# Substitutions in a nanobody against methylated-DNA--protein-cysteine methyltransferase

Target, the Patescibacteria group methylated-DNA--protein-cysteine methyltransferase: MPRKNKEETRVGFRQLVEEAVRQIPKGQTRSYKEVATMVGCPKGARAVARIMANNYDLSVPCHRVIKSDGRLGGYNRGGERKKREILLAEGWVPGN

Starting nanobody, numbered sequentially along the chain: EVQLVESGGGLVQAGGSLRLSCVASGITISGKPMAWYRQPPGNERDWVATIIRSSTKYADSVKGRFTVSRDNAKNTLYLQMNSLEPEDTATYYCWDMSPKIWGQGTLVTVSS

Folding the sequences together gives this model.
């Protein structure tokens, strides 16, 4: 193991992605690329998408992460249709 | 409406230190994901550091030399840069994931 055992936070890529996504307000969305950029991997949109696809932690609102062109992409708990329903219920305005 | 304004750049000799500031207006940055990027002359923007809540992460090239922090009372993000090297020469930008807002940048020039 590396020398990064200090009590300050050691944050892996996945954990940082999850925390960035937790900060997306209800009714808003961010793209996979925007999340990847925030966590230091601006070319890592596919890696972010994979993390979101495998997320079953309800505290991480993965439904709020969509494609850069505004398309919703998949959602592991009911597909695109369910993702859209949840976003609309949260006050999301498509195209915004 | 939302603005990010970087400052604190300048000319410094190798081995020196600078502290960059990014003052946010129109949003409250407390707890929010914020990042520093830099663009060396003639090159793409490179990631430097990220802070989310109290968690931080750094690019390998700056670990141990740079520290990101924030002062919530001043709504300001900081980058403390120590042991500066000529390859740290770049325009430094802060970034807020919200509405994709970049600042205008502050130029850091490190001379030998």
């Amino acid at each position: 193991m590396p020398r990064k055992n200090k009590e300050e936070t050691r944050v892996g890529f996945r954990q940082l992605v999850e925390e960035a996504v937790r900060q997306i307000p209800k009714g808003q969305t961010r793209s996979y690329k925007e999340v990847a950029t925030m966590v230091g991997c601006p070319k890592g949109a596919r890696a972010v998408a994979r993390i979101m696809a495998n997320n079953y932690d309800l505290s991480v609102p993965c439904h709020r992460v969509i494609k850069s062109d505004g398309r919703l992409g998949g959602y592991n708990r009911g597909g695109e249709r369910k993702k859209r329903e949840i976003l609309l219920a949260e006050g999301w305005v498509p195209g915004n | 409406e939302v603005q990010l304004v970087e400052s604190g750049g300048g000319l410094v000799q190798a081995g020196g230190s600078l502290r960059l500031s990014c003052v946010a207006s129109g949003i409250t940055i407390s707890g929010k994901p914020m990042a520093w990027y830099r663009q060396p002359p003639g090159n793409e923007r490179d990631w430097v550091a990220t802070i989310i809540r109290s968690s931080t992460k750094y690019a390998d090239s700056v670990k141990g030399r740079f520290t990101v922090s924030r002062d919530n009372a001043k709504n300001t993000l900081y980058l403390q840069m120590n042991s500066l090297e000529p390859e740290d020469t770049a325009t430094y930008y802060c970034w807020d994931m919200s509405p994709k807002i970049w600042g205008q940048g502050t130029l850091v020039t490190v001379s030998s």

All structures and outcomes here are computed predictions, with no experimental backing.

## Trial 1: T50G and S98A

With T50G in CDR2 and S98A in CDR3, the nanobody is predicted to bind far more loosely than its parent, the starting design. Binder T50 rests against target M38 and hydrogen-bonds to its backbone, and glycine offers no side chain for either job. Binder S98 bonds to target R30 through its backbone, as alanine could. The variant cannot be placed reliably, so neither substitution can be singled out. Both are dropped.

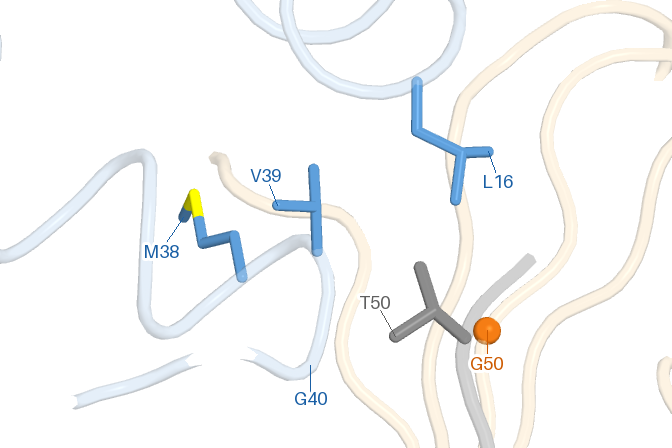
T50G near target L16, M38 and V39, with the old side chain gray, the new orange and target residues blue. Here and below, any dashes link polar atoms that lie close in one sampled model; the description keeps to bonds found in a majority of the models.

## Trial 2: R53Y and S98E

On this prediction, R53Y with S98E would make binding much weaker. Tyrosine cannot reproduce the salt bridge from CDR2's R53 to target E19, while glutamate adds a charge where binder S98 meets target R30. No dependable binding arrangement emerges to show which matters, and the parent stays.

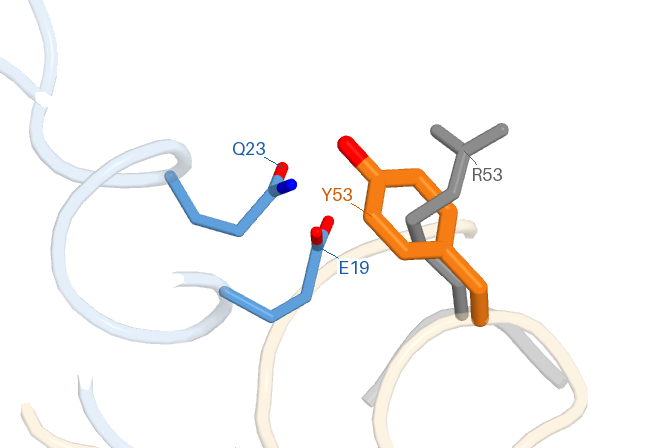
R53Y laid onto the parent's pose, beside target E19 and Q23.

## Trial 3: T50I and M97V

The modelled grip of the T50I, M97V variant is far looser than before. Isoleucine removes binder T50's hydroxyl. Valine is shorter than CDR3's flexible M97, which reaches target R30, E34, V35 and M38. Either loss could hurt, but the variant's position is uncertain. Neither substitution is kept.

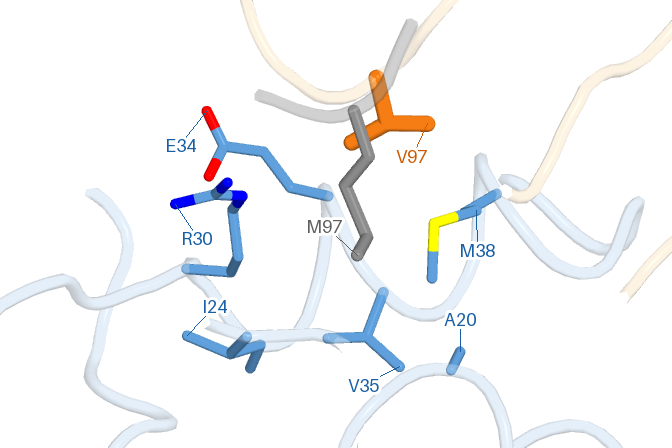
M97V among target R30, E34, V35 and M38.

## Trial 4: M97V and K100Y

Against the parent, M97V with K100Y gives far weaker predicted binding. Besides shortening residue 97, this CDR3 pair removes the lysine that forms a salt bridge with target E34. Again no trustworthy complex results, and the parent stands. Valine appears in both this trial and the previous one, which suggests a cost without isolating it.

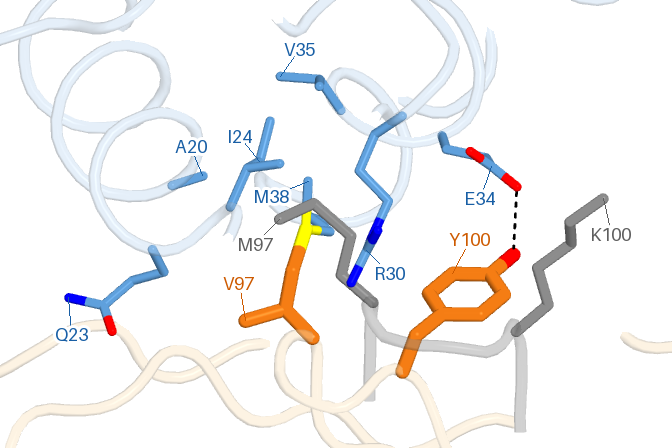
M97V and K100Y near target R30, E34 and M38.

## Trial 5: S54N and S55L

The computed result for S54N with S55L is tighter binding. Neither CDR2 serine touches the target consistently, and nor does the new N54. Binder L55, however, lies against target V11 and E19. Leucine plausibly helps by covering the valine and the carbon stem of the glutamate, although the pair shares the credit. Both substitutions enter the parent.

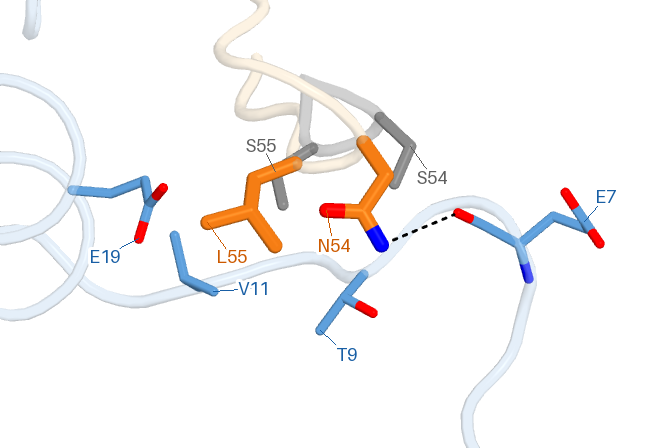
S54N and S55L beside target E7, T9, V11 and E19.

## Trial 6: K57R and Y58D

K57R and Y58D together reinforce the predicted interaction. In CDR2, K57 touches only target L16, whereas R57 spreads across G12, F13 and L16, perhaps helped by its broad, flat tip. Binder Y58 has no lasting contact, and D58 just brushes the oppositely charged target R10. Binder T56 also gains a backbone hydrogen bond with target V11, and binder W47 meets target V39. Both substitutions carry forward.

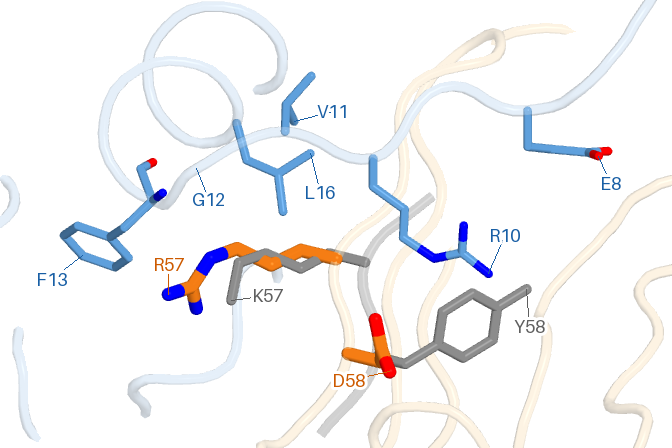
K57R and Y58D near target R10, G12, F13 and L16.

## Trial 7: M97F

With M97F, the nanobody is expected to bind more tightly than the parent. The ring keeps methionine's contact with target M38 but exchanges R30, E34 and V35 for T37. Binder A35 and Y37 lose their hold on this helix, while framework F66 and T67 gain hydrogen bonds to target R10, and framework S69 meets target E8. The benefit may therefore come partly from closer seating against the target's N-terminal loop. F97 joins the parent.

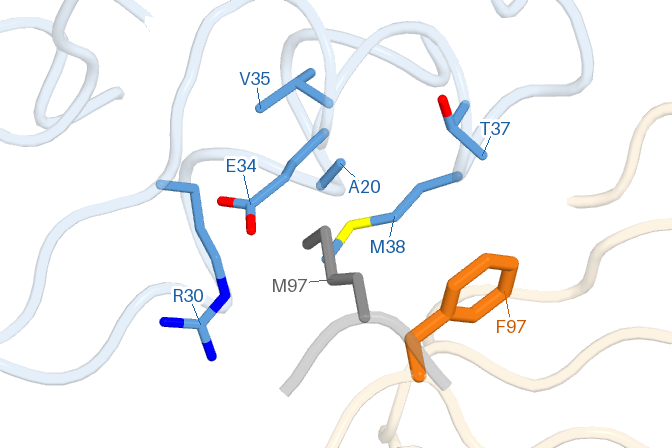
M97F among target R30, E34, T37 and M38.

## Trial 8: T50A

T50A would make binding far weaker, according to the prediction. In the parent, this threonine touches target L16 and hydrogen-bonds to the backbone of target M38. Alanine only grazes the two. Because the substitution comes alone, it shows that T50 matters, probably by combining a hydroxyl with a compact fit. Threonine stays.

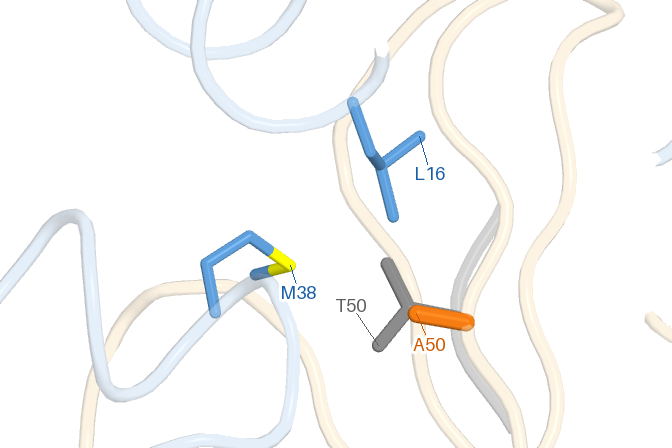
T50A beside target L16 and M38.

## Trial 9: F97G and S98T

The F97G, S98T variant has a looser predicted grip. Without the ring, binder residue 97 leaves target T37 and scarcely reaches M38, and binder T98 loses serine's faint contact with target R30. The framework contacts with target E8 and R10 also vanish, supporting the idea that F97 helps seat them. The pair is discarded.

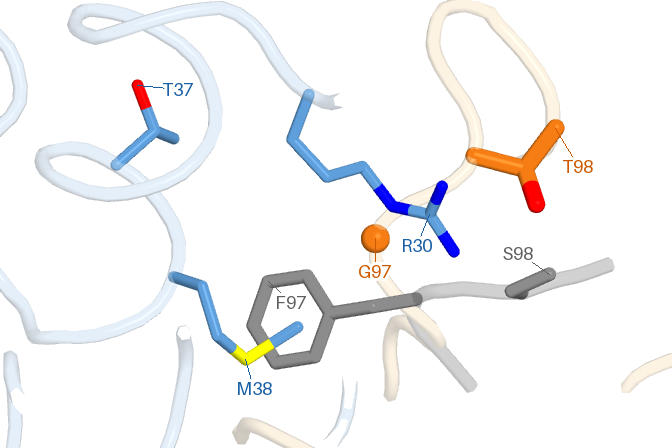
F97G and S98T near target R30, T37 and M38.

## Trial 10: I52F and R57Y

Compared with the parent, I52F with R57Y is modelled as far weaker. In CDR2, F52 keeps target L16, E19 and A20 but trades Q23 for V39. Binder Y57 lies on target V39 and G40, giving up arginine's contacts with F13 and L16 and its hydrogen bond to the V39 backbone. Binder T50 also loses its bond to target M38. The rings may crowd this patch, and neither is kept.

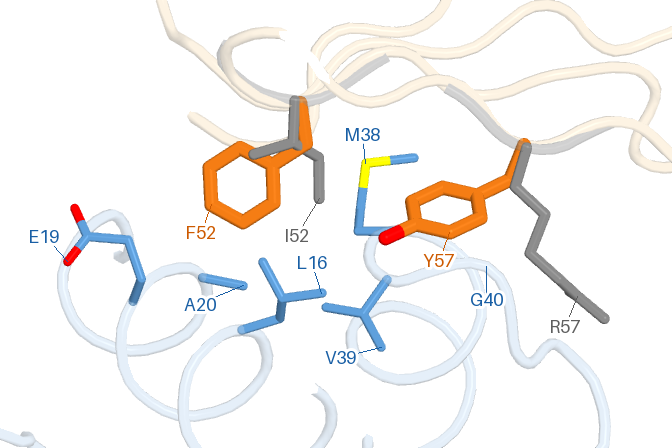
I52F and R57Y near target L16, E19, V39 and G40, with the parent laid onto the new pose.

## Trial 11: L55D

For L55D, computed binding is much weaker. Leucine's contacts with target V11 and E19 give way to glancing ones with Q15 and L16. The nanobody shifts, separating its T50 from target L16. Aspartate probably suffers both from its small nonpolar surface and from repulsion by target E19. Leucine stays.

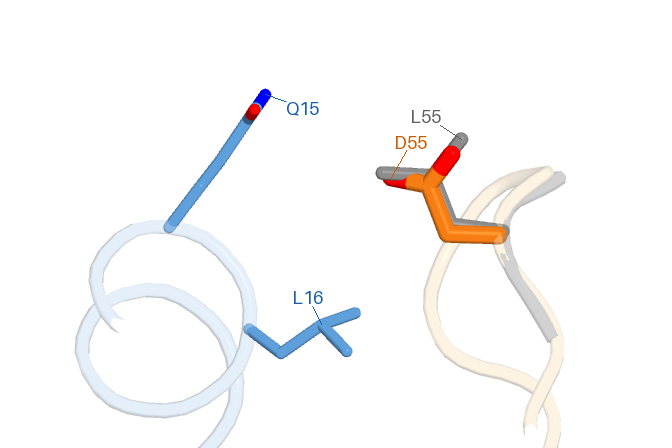
L55D near target Q15 and L16, with the parent laid onto the new pose.

## Trial 12: P33L and I52Y

P33L and I52Y severely undermine the predicted interaction. In CDR1, leucine adds target A20 to proline's contact with M38. Binder Y52 hydrogen-bonds to target E19 but leaves A20 and Q23. The nanobody moves, its W47 losing target V39 and its T50 losing target L16. The extra bulk may cost more in fit than the new contacts repay. The parent is retained.

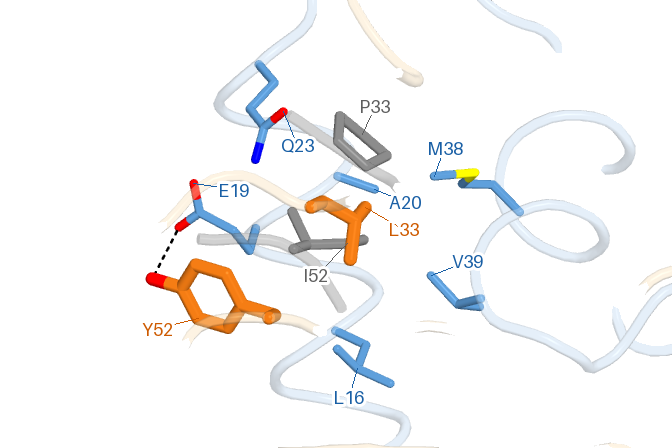
P33L and I52Y among target L16, E19, A20 and M38.

## Trial 13: L55S

With L55S, which restores the starting serine, predicted binding is far looser. Serine still touches target V11 but misses E19. Binder R53 loses its salt bridge to that glutamate, and binder N54 loses the hydrogen bond it now makes to target E7. Since an uncharged replacement also fares badly, leucine's nonpolar bulk appears to be what counts. L55 remains.

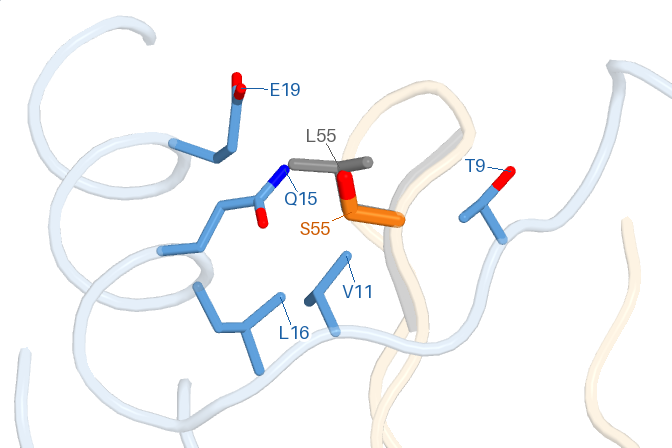
L55S beside target V11, L16 and E19.

## Trial 14: L55S and R57N

On this prediction, L55S with R57N would greatly weaken binding. Binder S55 leaves target V11 and E19 and merely skims L16. Binder N57 preserves the hydrogen bond to target V39 and touches G40, but abandons F13 and L16, and the nanobody repositions. L55S is already damaging alone, so asparagine's share is unclear. Both are dropped.

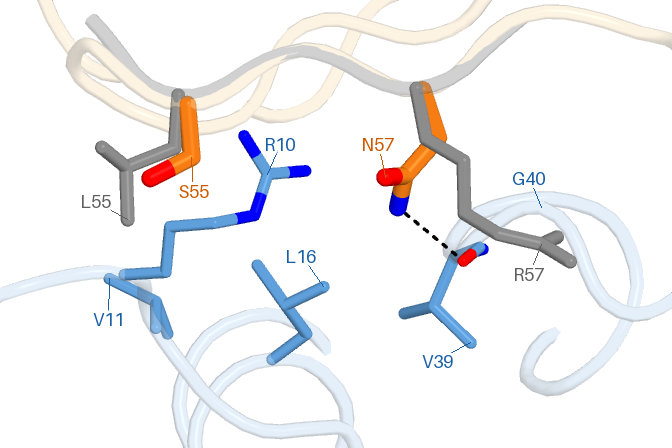
L55S and R57N near target V11, L16, V39 and G40, with the parent laid onto the new pose.

## Trial 15: R53S and N54F

The modelled grip of the R53S, N54F variant is about the same as before. Binder S53 still touches target E19, without the salt bridge. Binder F54 loses the hydrogen bond to target E7 but rests on T9 and keeps the backbone bond to it, which needs no particular side chain. With no clear gain, the parent stays.

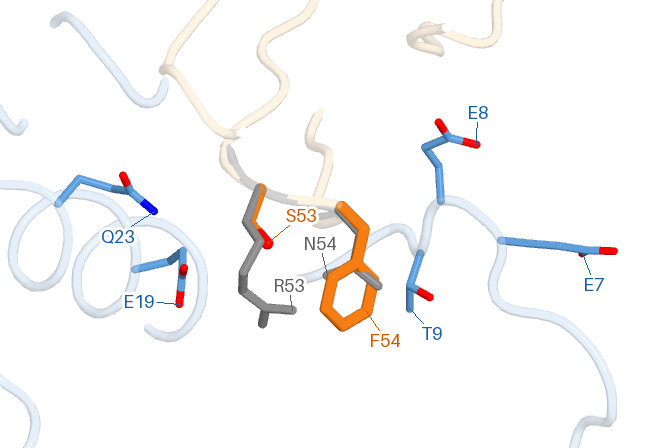
R53S and N54F near target E7, T9 and E19.

## Trial 16: R53G

Against the parent, R53G is predicted to be roughly equivalent. Glycine gives up the packing and salt bridge with target E19 and only brushes Q23, which gains a hydrogen bond from the backbone of binder G31. That bond may compensate, or the salt bridge may contribute little. The substitution is not adopted.

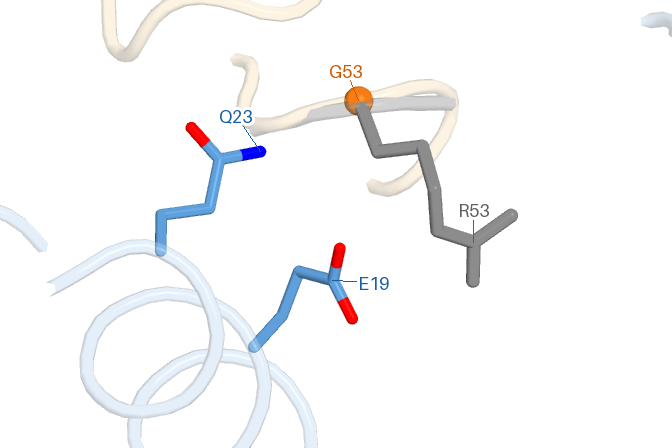
R53G beside target E19 and Q23.

## Trial 17: N54K

Computed binding for N54K is essentially unaltered. Lysine exchanges the hydrogen bond to target E7 for contact with target K6, while the backbone bond to target T9 persists. This position seems to work mainly through its main chain. The parent keeps N54.

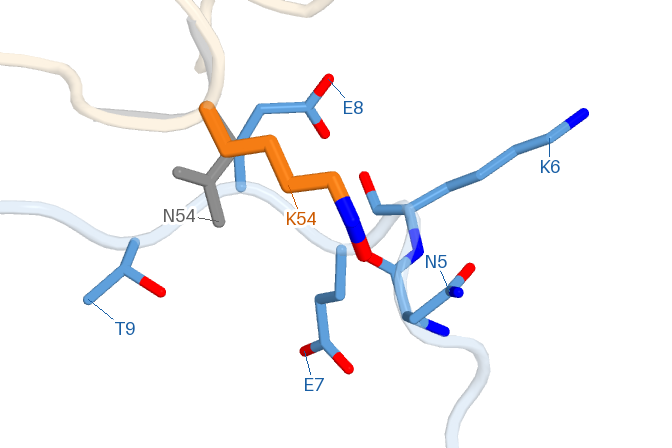
N54K near target K6, E7 and T9.

## What this target wants from a binder

The best design comes from trial 7 and carries S54N, S55L, K57R, Y58D and M97F. Its interface is confidently modelled, and it is predicted to bind far better than the start.

Final nanobody: EVQLVESGGGLVQAGGSLRLSCVASGITISGKPMAWYRQPPGNERDWVATIIRNLTRDADSVKGRFTVSRDNAKNTLYLQMNSLEPEDTATYYCWDFSPKIWGQGTLVTVSS

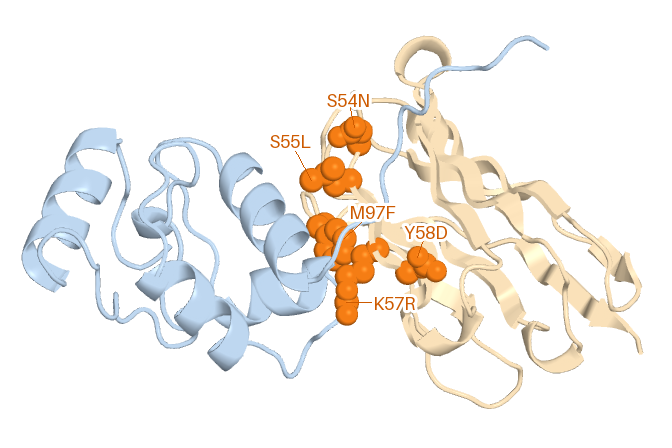
The final complex, with the target pale blue, the binder pale orange and side chains that differ from the start as orange spheres.

The predictions favor an interface centered on CDR2. The clearest preferences are threonine at binder position 50, bonding to the backbone of target M38, and nonpolar leucine at 55, covering target V11 and E19. In CDR3, they favor phenylalanine at 97 against target T37 and M38.

Paired substitutions give less direct support to isoleucine at 52, on the target helix from L16 to Q23, and to arginine at 57, spanning target F13, L16 and V39. Binder D58, introduced alongside R57, forms a salt bridge with target R10 in the final model. The same target loop is held by the backbones of binder residues 54 and 56 and by the framework. Side chains seem to matter less at 53 and 54, which tolerate serine or glycine and phenylalanine or lysine, respectively.

The predictions argue against alanine at 50 and small polar or acidic residues at 55. More tentatively, they disfavor aromatic rings at 52 and 57 and small residues at 97. A new local contact appears to be worth little if the substitution unseats the rest of CDR2.